The target is bS20, a protein of the small ribosomal subunit, from Prochlorococcus marinus.

Target sequence: MANNKSAKKRIQIAERNRLNNKSYKSTVRTLTKKTLENCEKYKKEPNEDNMNLVKTSLNKAFSLIDKAVKKNVLHKNNGANKKSKINKFVKTALNIK

Starting antibody Fv: VH: QVQLQESGPGLVKPSETLSLTCTVSGFSPSSGLPHWVRQAPGKGLEWLGVILTRDMPKYNTPFTSRLTISVDTSKNQFSLKLSSVTAADTAVYYCARSNKSGLDHWGQGTLVTVSS VL: EIVLTQSPDFQSVTPKEKVTITCRASQSASSYLHWYQQKPDQSPKLLIKHTSTLLSGIPSRFSGSGSGTDFTLTINSLEAEDAATYYCQQYSFNQLTFGQGTKLEIK

Backbone model:
Amino acid sequence: MANNKSAKKRIQIAERNRLNNKSYKSTVRTLTKKTLENCEKYKKEPNEDNMNLVKTSLNKAFSLIDKAVKKNVLHKNNGANKKSKINKFVKTALNIK
Amino acid sequence: QVQLQESGPGLVKPSETLSLTCTVSGFSPSSGLPHWVRQAPGKGLEWLGVILTRDMPKYNTPFTSRLTISVDTSKNQFSLKLSSVTAADTAVYYCARSNKSGLDHWGQGTLVTVSS
Amino acid sequence: EIVLTQSPDFQSVTPKEKVTITCRASQSASSYLHWYQQKPDQSPKLLIKHTSTLLSGIPSRFSGSGSGTDFTLTINSLEAEDAATYYCQQYSFNQLTFGQGTKLEIK
């Protein structure tokens, strides 16, 4: 009975962690998509407002990627690769070398 | 209250590098875009550049070979380096912020004189 | 490259008069035009954004209008404190550009 309670507790913790990790990864994808959408908006209408939208969504995406790495939801190399890909897309959209 | 303050040497010798820092307070680091603007004595405003992130400066075309704009988010600071200066680079240098549209906050400006 | 040309370069005006300053863009752009006021020995101050929107705290005697390549700043009944240099500005073609300035002086 004591081992059975301990095993159930560990199953509950593992499931909570699995759902939390899935939520982080889903939000990272959503913020990345938003950043790319803002880049397309800037390409269609290149103005300071749309450039600021790109910066704001980029910062939110990077912040969440860094948090996911800190919480071991993403490996540091995976986090770095995601940031590098987003950076390349943003630089191309904003005509930055 | 949003505040921007320029700092750095007021005198720079020809051919050397002009280096300035803008310290920002009173707003979120994710709010707005930092710009550098200068004004030669008796002349108009001249935009130098803007920076989105550490790796993403945009420069006014004539300055692309001499200008470096950088950001240090941990210190809430933005920096400007202009290499190979001449007397033509003597100006008041402003840091400014755009948020949604227009440069809505400006530093008080700092005069930099290029002279031997 | 876009060039913003203001007219006039300089104007001496009497208080209470209506003043109009123009800004002409060398190419039509879909970006917004902004107006700044700079008093002697002071930093520029944003007056009007998006062609016609006054910033908070700006007196209602200031107004902006225009479209395409032609824009105006109007001061309806000039005050002595309005003596300053005025600049138009656009962000177009990935570059931020100022007009050369218009200096207003009170008689």

The site is mostly helical. Target residues M51, V54, L58, V90 and L94 form a hydrophobic patch, bordered by K55, N59 and F62 and by an acidic stretch from E45 to D49. Numbering is sequential along each chain; antibody residues carry VH or VL, and unlabelled residues are the target's. All structures and outcomes here are computed predictions, untested by experiment.

## Mutant 1: CDR-H2 and L3

VH T53F, VH R54Q and VL F93G versus the starting design: the predicted advantage goes to the start. VH F53 rests against L58 and N59, which threonine only grazes, while VH 54 stays unengaged and VH G102 loses its backbone hydrogen bond to E48. The contacts don't single out a cause.

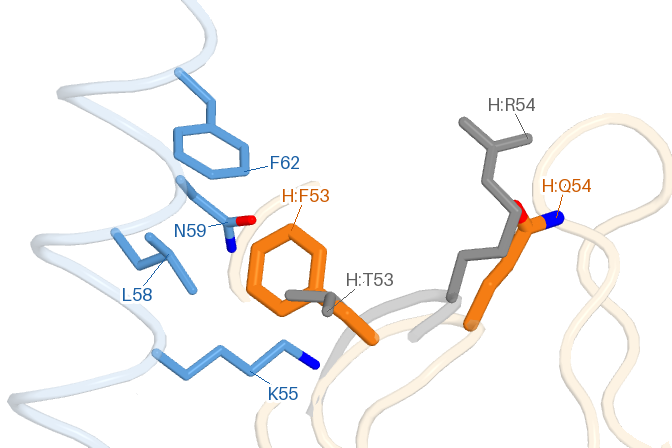
VH T53F and R54Q near K55, L58, N59 and F62, with old side chains gray, new ones orange and target residues blue. Throughout, dashed lines are the polar contacts of just the one model drawn; only those that persist from model to model count as bonds in the text.

## Mutant 2: CDR-H1, H2 and L3

Predicted binding with VH L33Y, VH R54Q and VL S92L holds about level. In a shifted pose, VH Y33 adds a hydrogen bond to N52, VH Q54 finds N59 and VL L92 meets N47. Lost hydrogen bonds to E48 and the L94 backbone may offset these gains. The start remains the working design.

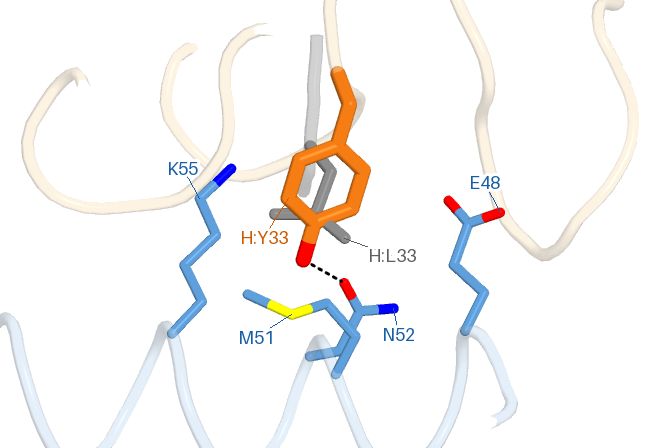
VH L33Y among E48, M51, N52 and K55.

## Mutant 3: two aromatics, two glycines

What VH L33Y and T53F do, together with VL S30G and F93G, is boost predicted binding. The pose shifts, and VH 53 goes from skimming the surface to lying against V54, K55, L58, V90 and L94. VH Y33 makes lighter contact than leucine, and the glycines touch little or nothing. Burying the phenyl ring plausibly helps, though mutant 1 suggests this depends on context. This becomes the working design.

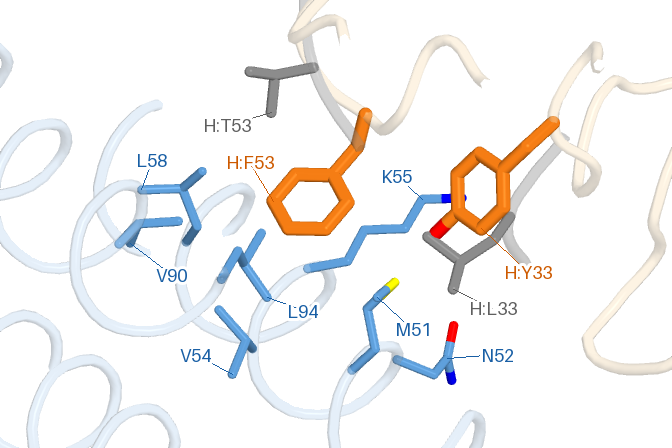
VH T53F and L33Y with M51, V54, K55, L58, V90 and L94.

## Mutant 4: CDR-H3, L1 and L3

For VH S101N with VL G30S and Y91F, the prediction is a neutral change. VL F91 settles on M51, which tyrosine only brushes, but VL H34 loses its hydrogen bond to E48. VH 101 still grazes E48, and VL 30 stays off the target. None is kept.

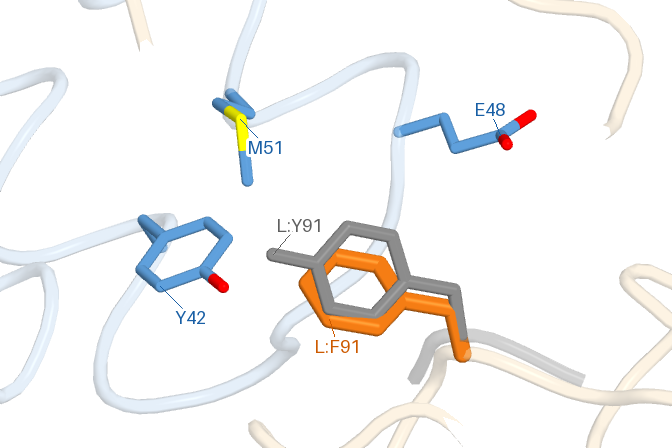
VL Y91F near Y42, E48 and M51.

## Mutant 5: the two CDR3 loops

Versus the working design, the mutant with VH S101N, VH G102R and VL N94L is predicted to bind far more weakly. VL L94 adds hydrophobic contact but cannot keep asparagine's hydrogen bond to Y42. VH N101 bonds to E48, yet VH R102 finds no partner, and VH F53 leaves V54 and V90. Either the lost bond or arginine's bulk could be unseating the interface.

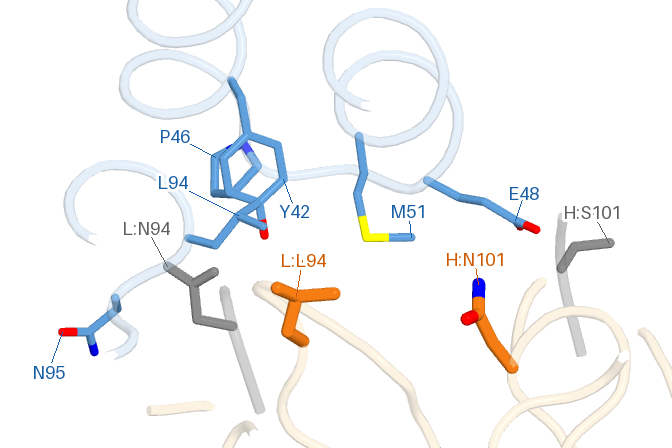
VL N94L and VH S101N with target Y42, E48, M51 and L94.

## Mutant 6: CDR-H2 and H3

VH R54L, K100D and S101H versus the working design: the predicted advantage probably lies with the working design. VH 54 trades F62 for N87, V90 and K91. VH H101 gains a hydrogen bond to D49, while VH D100 stays peripheral. Bonds to N47 and the L94 backbone disappear, which may outweigh the additions.

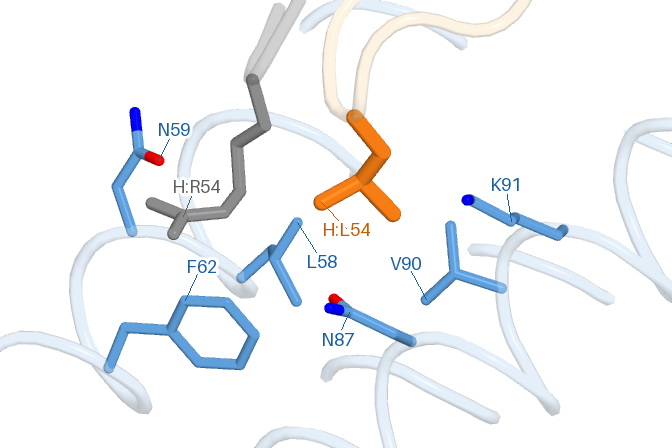
VH R54L among L58, F62, N87, V90 and K91.

## Mutant 7: charges in VH

Predicted binding with VH Y33D, R54D and K58I worsens. VH D33 forms a salt bridge with K55, but VH 54 gives up L58 and F62, and VH I58 cannot replace lysine's bond to the L94 backbone. As the pose shifts, VH F53 loses V54, V90 and L94. Charge pairing seems a poor exchange for that hydrophobic packing.

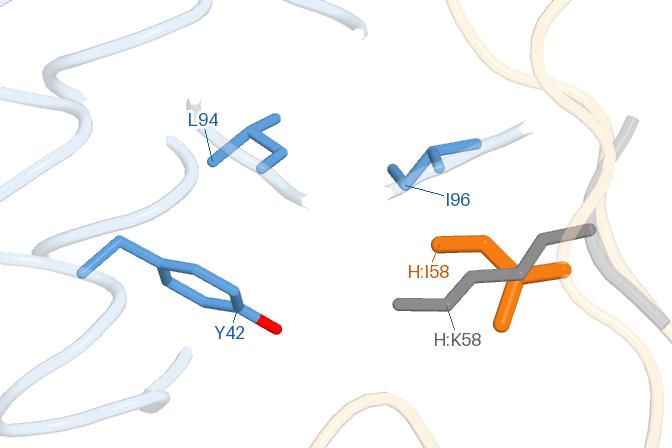
VH K58I near target Y42, L94 and I96.

## Mutant 8: three reversions

What VH Y33L, VH F53T and VL G93F do is reduce predicted binding. VH L33 regains its packing on M51 and K55, and VL F93 bonds to P46 backbone to backbone, but VH T53 retreats to grazing L58 and N59. Only VL S30G remains from mutant 3, so the earlier gain seems to need something among these three positions.

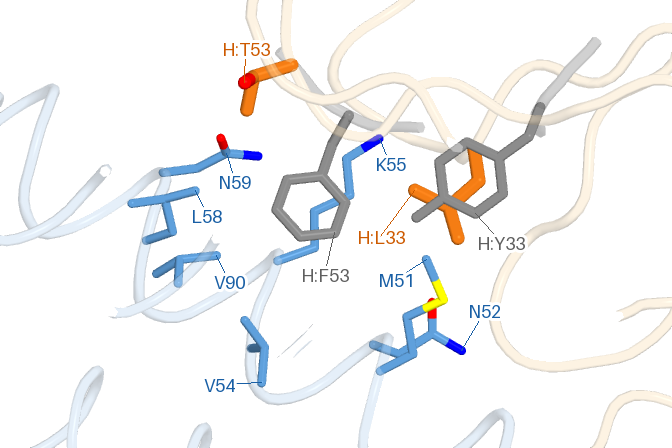
VH F53T and Y33L with M51, V54, K55, L58, N59 and V90.

## Mutant 9: four loops together

For VH Y33T, R54L and K100H with VL H34N, the prediction is a setback. In a shifted pose, E48 loses its bond to VL 34 and gains VH partners, including VH T33; VH H100 remains marginal. VH 54 moves from L58 and F62 to K91 and I96, and VH F53 leaves V90 and L94. Again, polar gains apparently fail to repay lost packing.

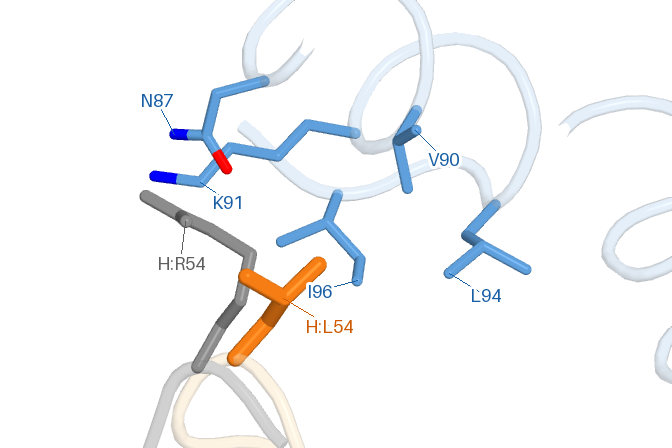
VH R54L near K91 and I96, with the old binder superimposed on the new pose.

## Mutant 10: beside the acidic stretch

Versus the working design, the mutant with VH K100Q, VH S101D and VL S92L is predicted to bind slightly more strongly. Both VH positions go from brushing E48 to hydrogen bonding it through their backbones, and VH Y33 bonds to N52. VL 92 leaves N47 to graze P46. Repulsion between VH D101 and E48, plus lost VL bonds to E48 and D49, may limit the gain. All three mutations are carried forward.

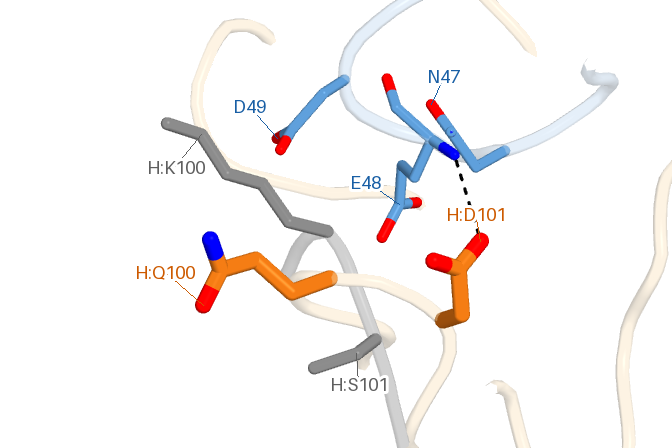
VH S101D and K100Q beside N47, E48 and D49, with the old binder superimposed on the new pose.

## Mutant 11: three leucines

VH P29L, F53L and R54L versus the working design: the prediction favors the working design. VH L53 reaches the same residues as phenylalanine, and VH 29 stays unengaged. The pose shifts, however, with VH 54 leaving F62 for N87, V90 and K91, and VH Y33 losing its N52 bond. The cost cannot be assigned to the missing ring alone.

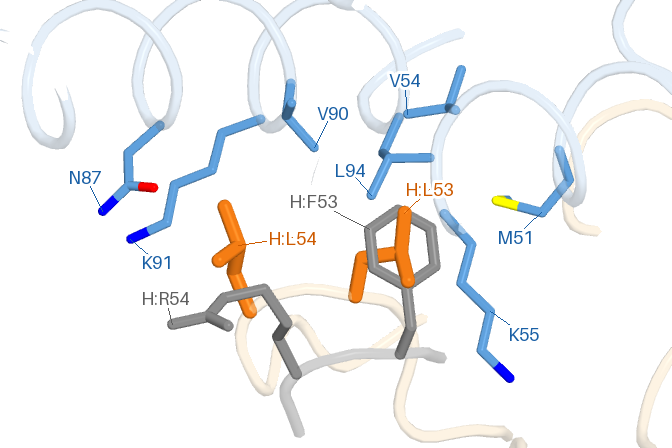
VH F53L and R54L with M51, V54, N87, V90, K91 and L94.

## Mutant 12: CDR-H1, H3 and L3

Binding with VH P29G, Y33L and Q100K plus VL G93K is predicted to worsen. VH K100 swaps a backbone bond to E48 for a salt bridge with D49, VL K93 adds contacts with P46 and N95, and VH G29 makes no lasting contact. VH L33 loses tyrosine's N52 bond and M51 packing, a plausible source of the decline.

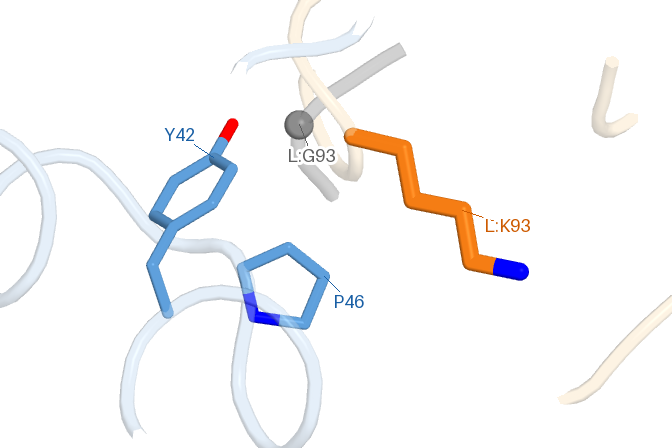
VL G93K near Y42 and P46.

## Mutant 13: within CDR-H2

What VH R54Q, D55G and P57T do is strengthen predicted binding. VH Q54 keeps arginine's packing on L58 and F62, and its amide adds a hydrogen bond to N59. VH 55 stays off the target and VH 57 still skims I96, so they may act through loop shape. Glutamine brings no net gain in mutants 1 and 2, suggesting its surroundings matter. This becomes the working design.

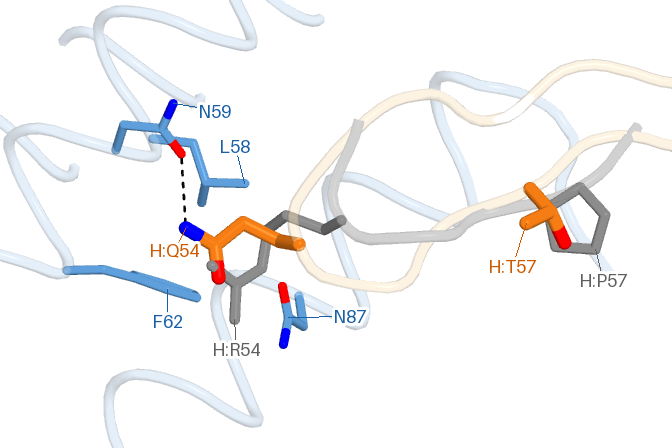
VH R54Q and P57T with L58, N59, F62 and N87.

## Mutant 14: shorter side chains

For VH Q54N, VH Q100N and VL L92S, the prediction is essentially no change. The hydrogen bonds to N59 and E48 survive, while VH 54 loses L58 and F62 and VL 92 loosens on P46. That packing appears dispensable here. The working design stays.

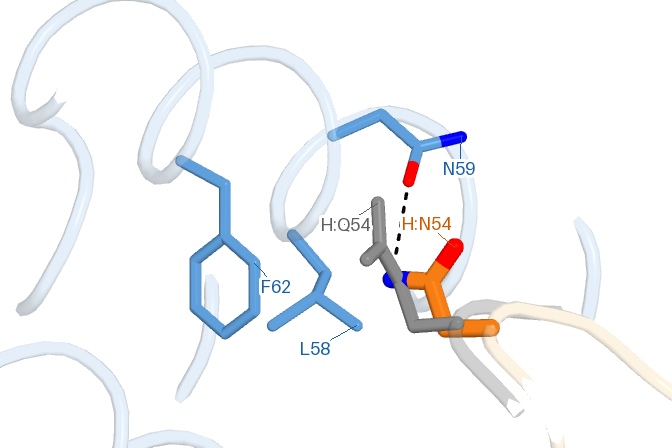
VH Q54N beside L58, N59 and F62.

## Mutant 15: CDR-H2, H3 and L3

Versus the working design, the mutant with VH K58S, VH N99E and VL Y91N is expected to be the weaker binder. VH S58 loses lysine's bond to the N95 backbone, VL N91 loses tyrosine's packing on E48, and VL Y32 gives up its bonds to E45 and N47. VH E99 gains a backbone bond to E48, apparently too little compensation.

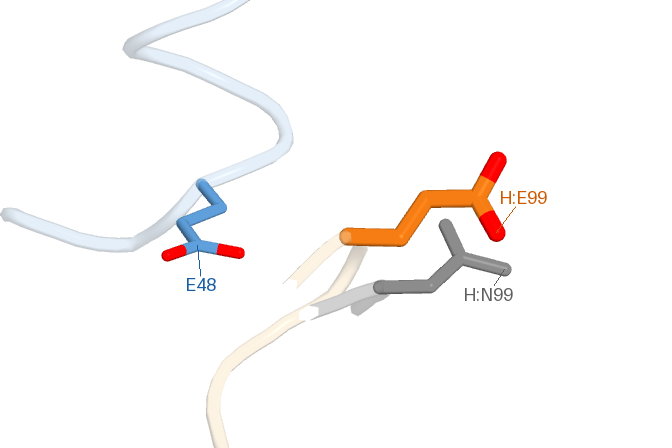
VH N99E beside E48.

## What the target wants

The best design is mutant 13, predicted to bind far better than the start, with a confidently modelled interface. It carries VH L33Y, T53F, R54Q, D55G, P57T, K100Q and S101D, and VL S30G, S92L and F93G.

Final sequences: VH: QVQLQESGPGLVKPSETLSLTCTVSGFSPSSGYPHWVRQAPGKGLEWLGVILFQGMTKYNTPFTSRLTISVDTSKNQFSLKLSSVTAADTAVYYCARSNQDGLDHWGQGTLVTVSS VL: EIVLTQSPDFQSVTPKEKVTITCRASQSAGSYLHWYQQKPDQSPKLLIKHTSTLLSGIPSRFSGSGSGTDFTLTINSLEAEDAATYYCQQYLGNQLTFGQGTKLEIK

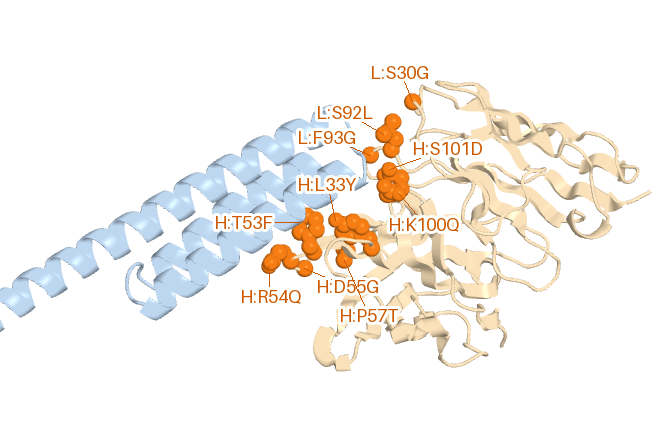
The final complex, target pale blue and binder pale orange, with side chains that differ from the start as orange spheres.

Because the mutations come in groups, individual preferences are inferences. The predictions favor an aromatic core: VH F53 on the hydrophobic patch, supported by VH L52 and M56, and VH Y33 covering M51 while bonding to N52. Around it they favor hydrogen bonders: an amide at VH 54 for N59, VH K58 reaching the target backbone, and VL N94 for Y42. The acidic stretch suits backbone bonds from VH 100 and 101, flanked by tyrosines at VL 32 and 91.

They disfavor combinations that put leucine or aspartate at VH 54, remove the lysine at VH 58, or pair a bulky VH 102 with a hydrophobic VL 94. Above all, they argue against adding salt bridges or hydrogen bonds at the price of pulling VH F53 off its patch.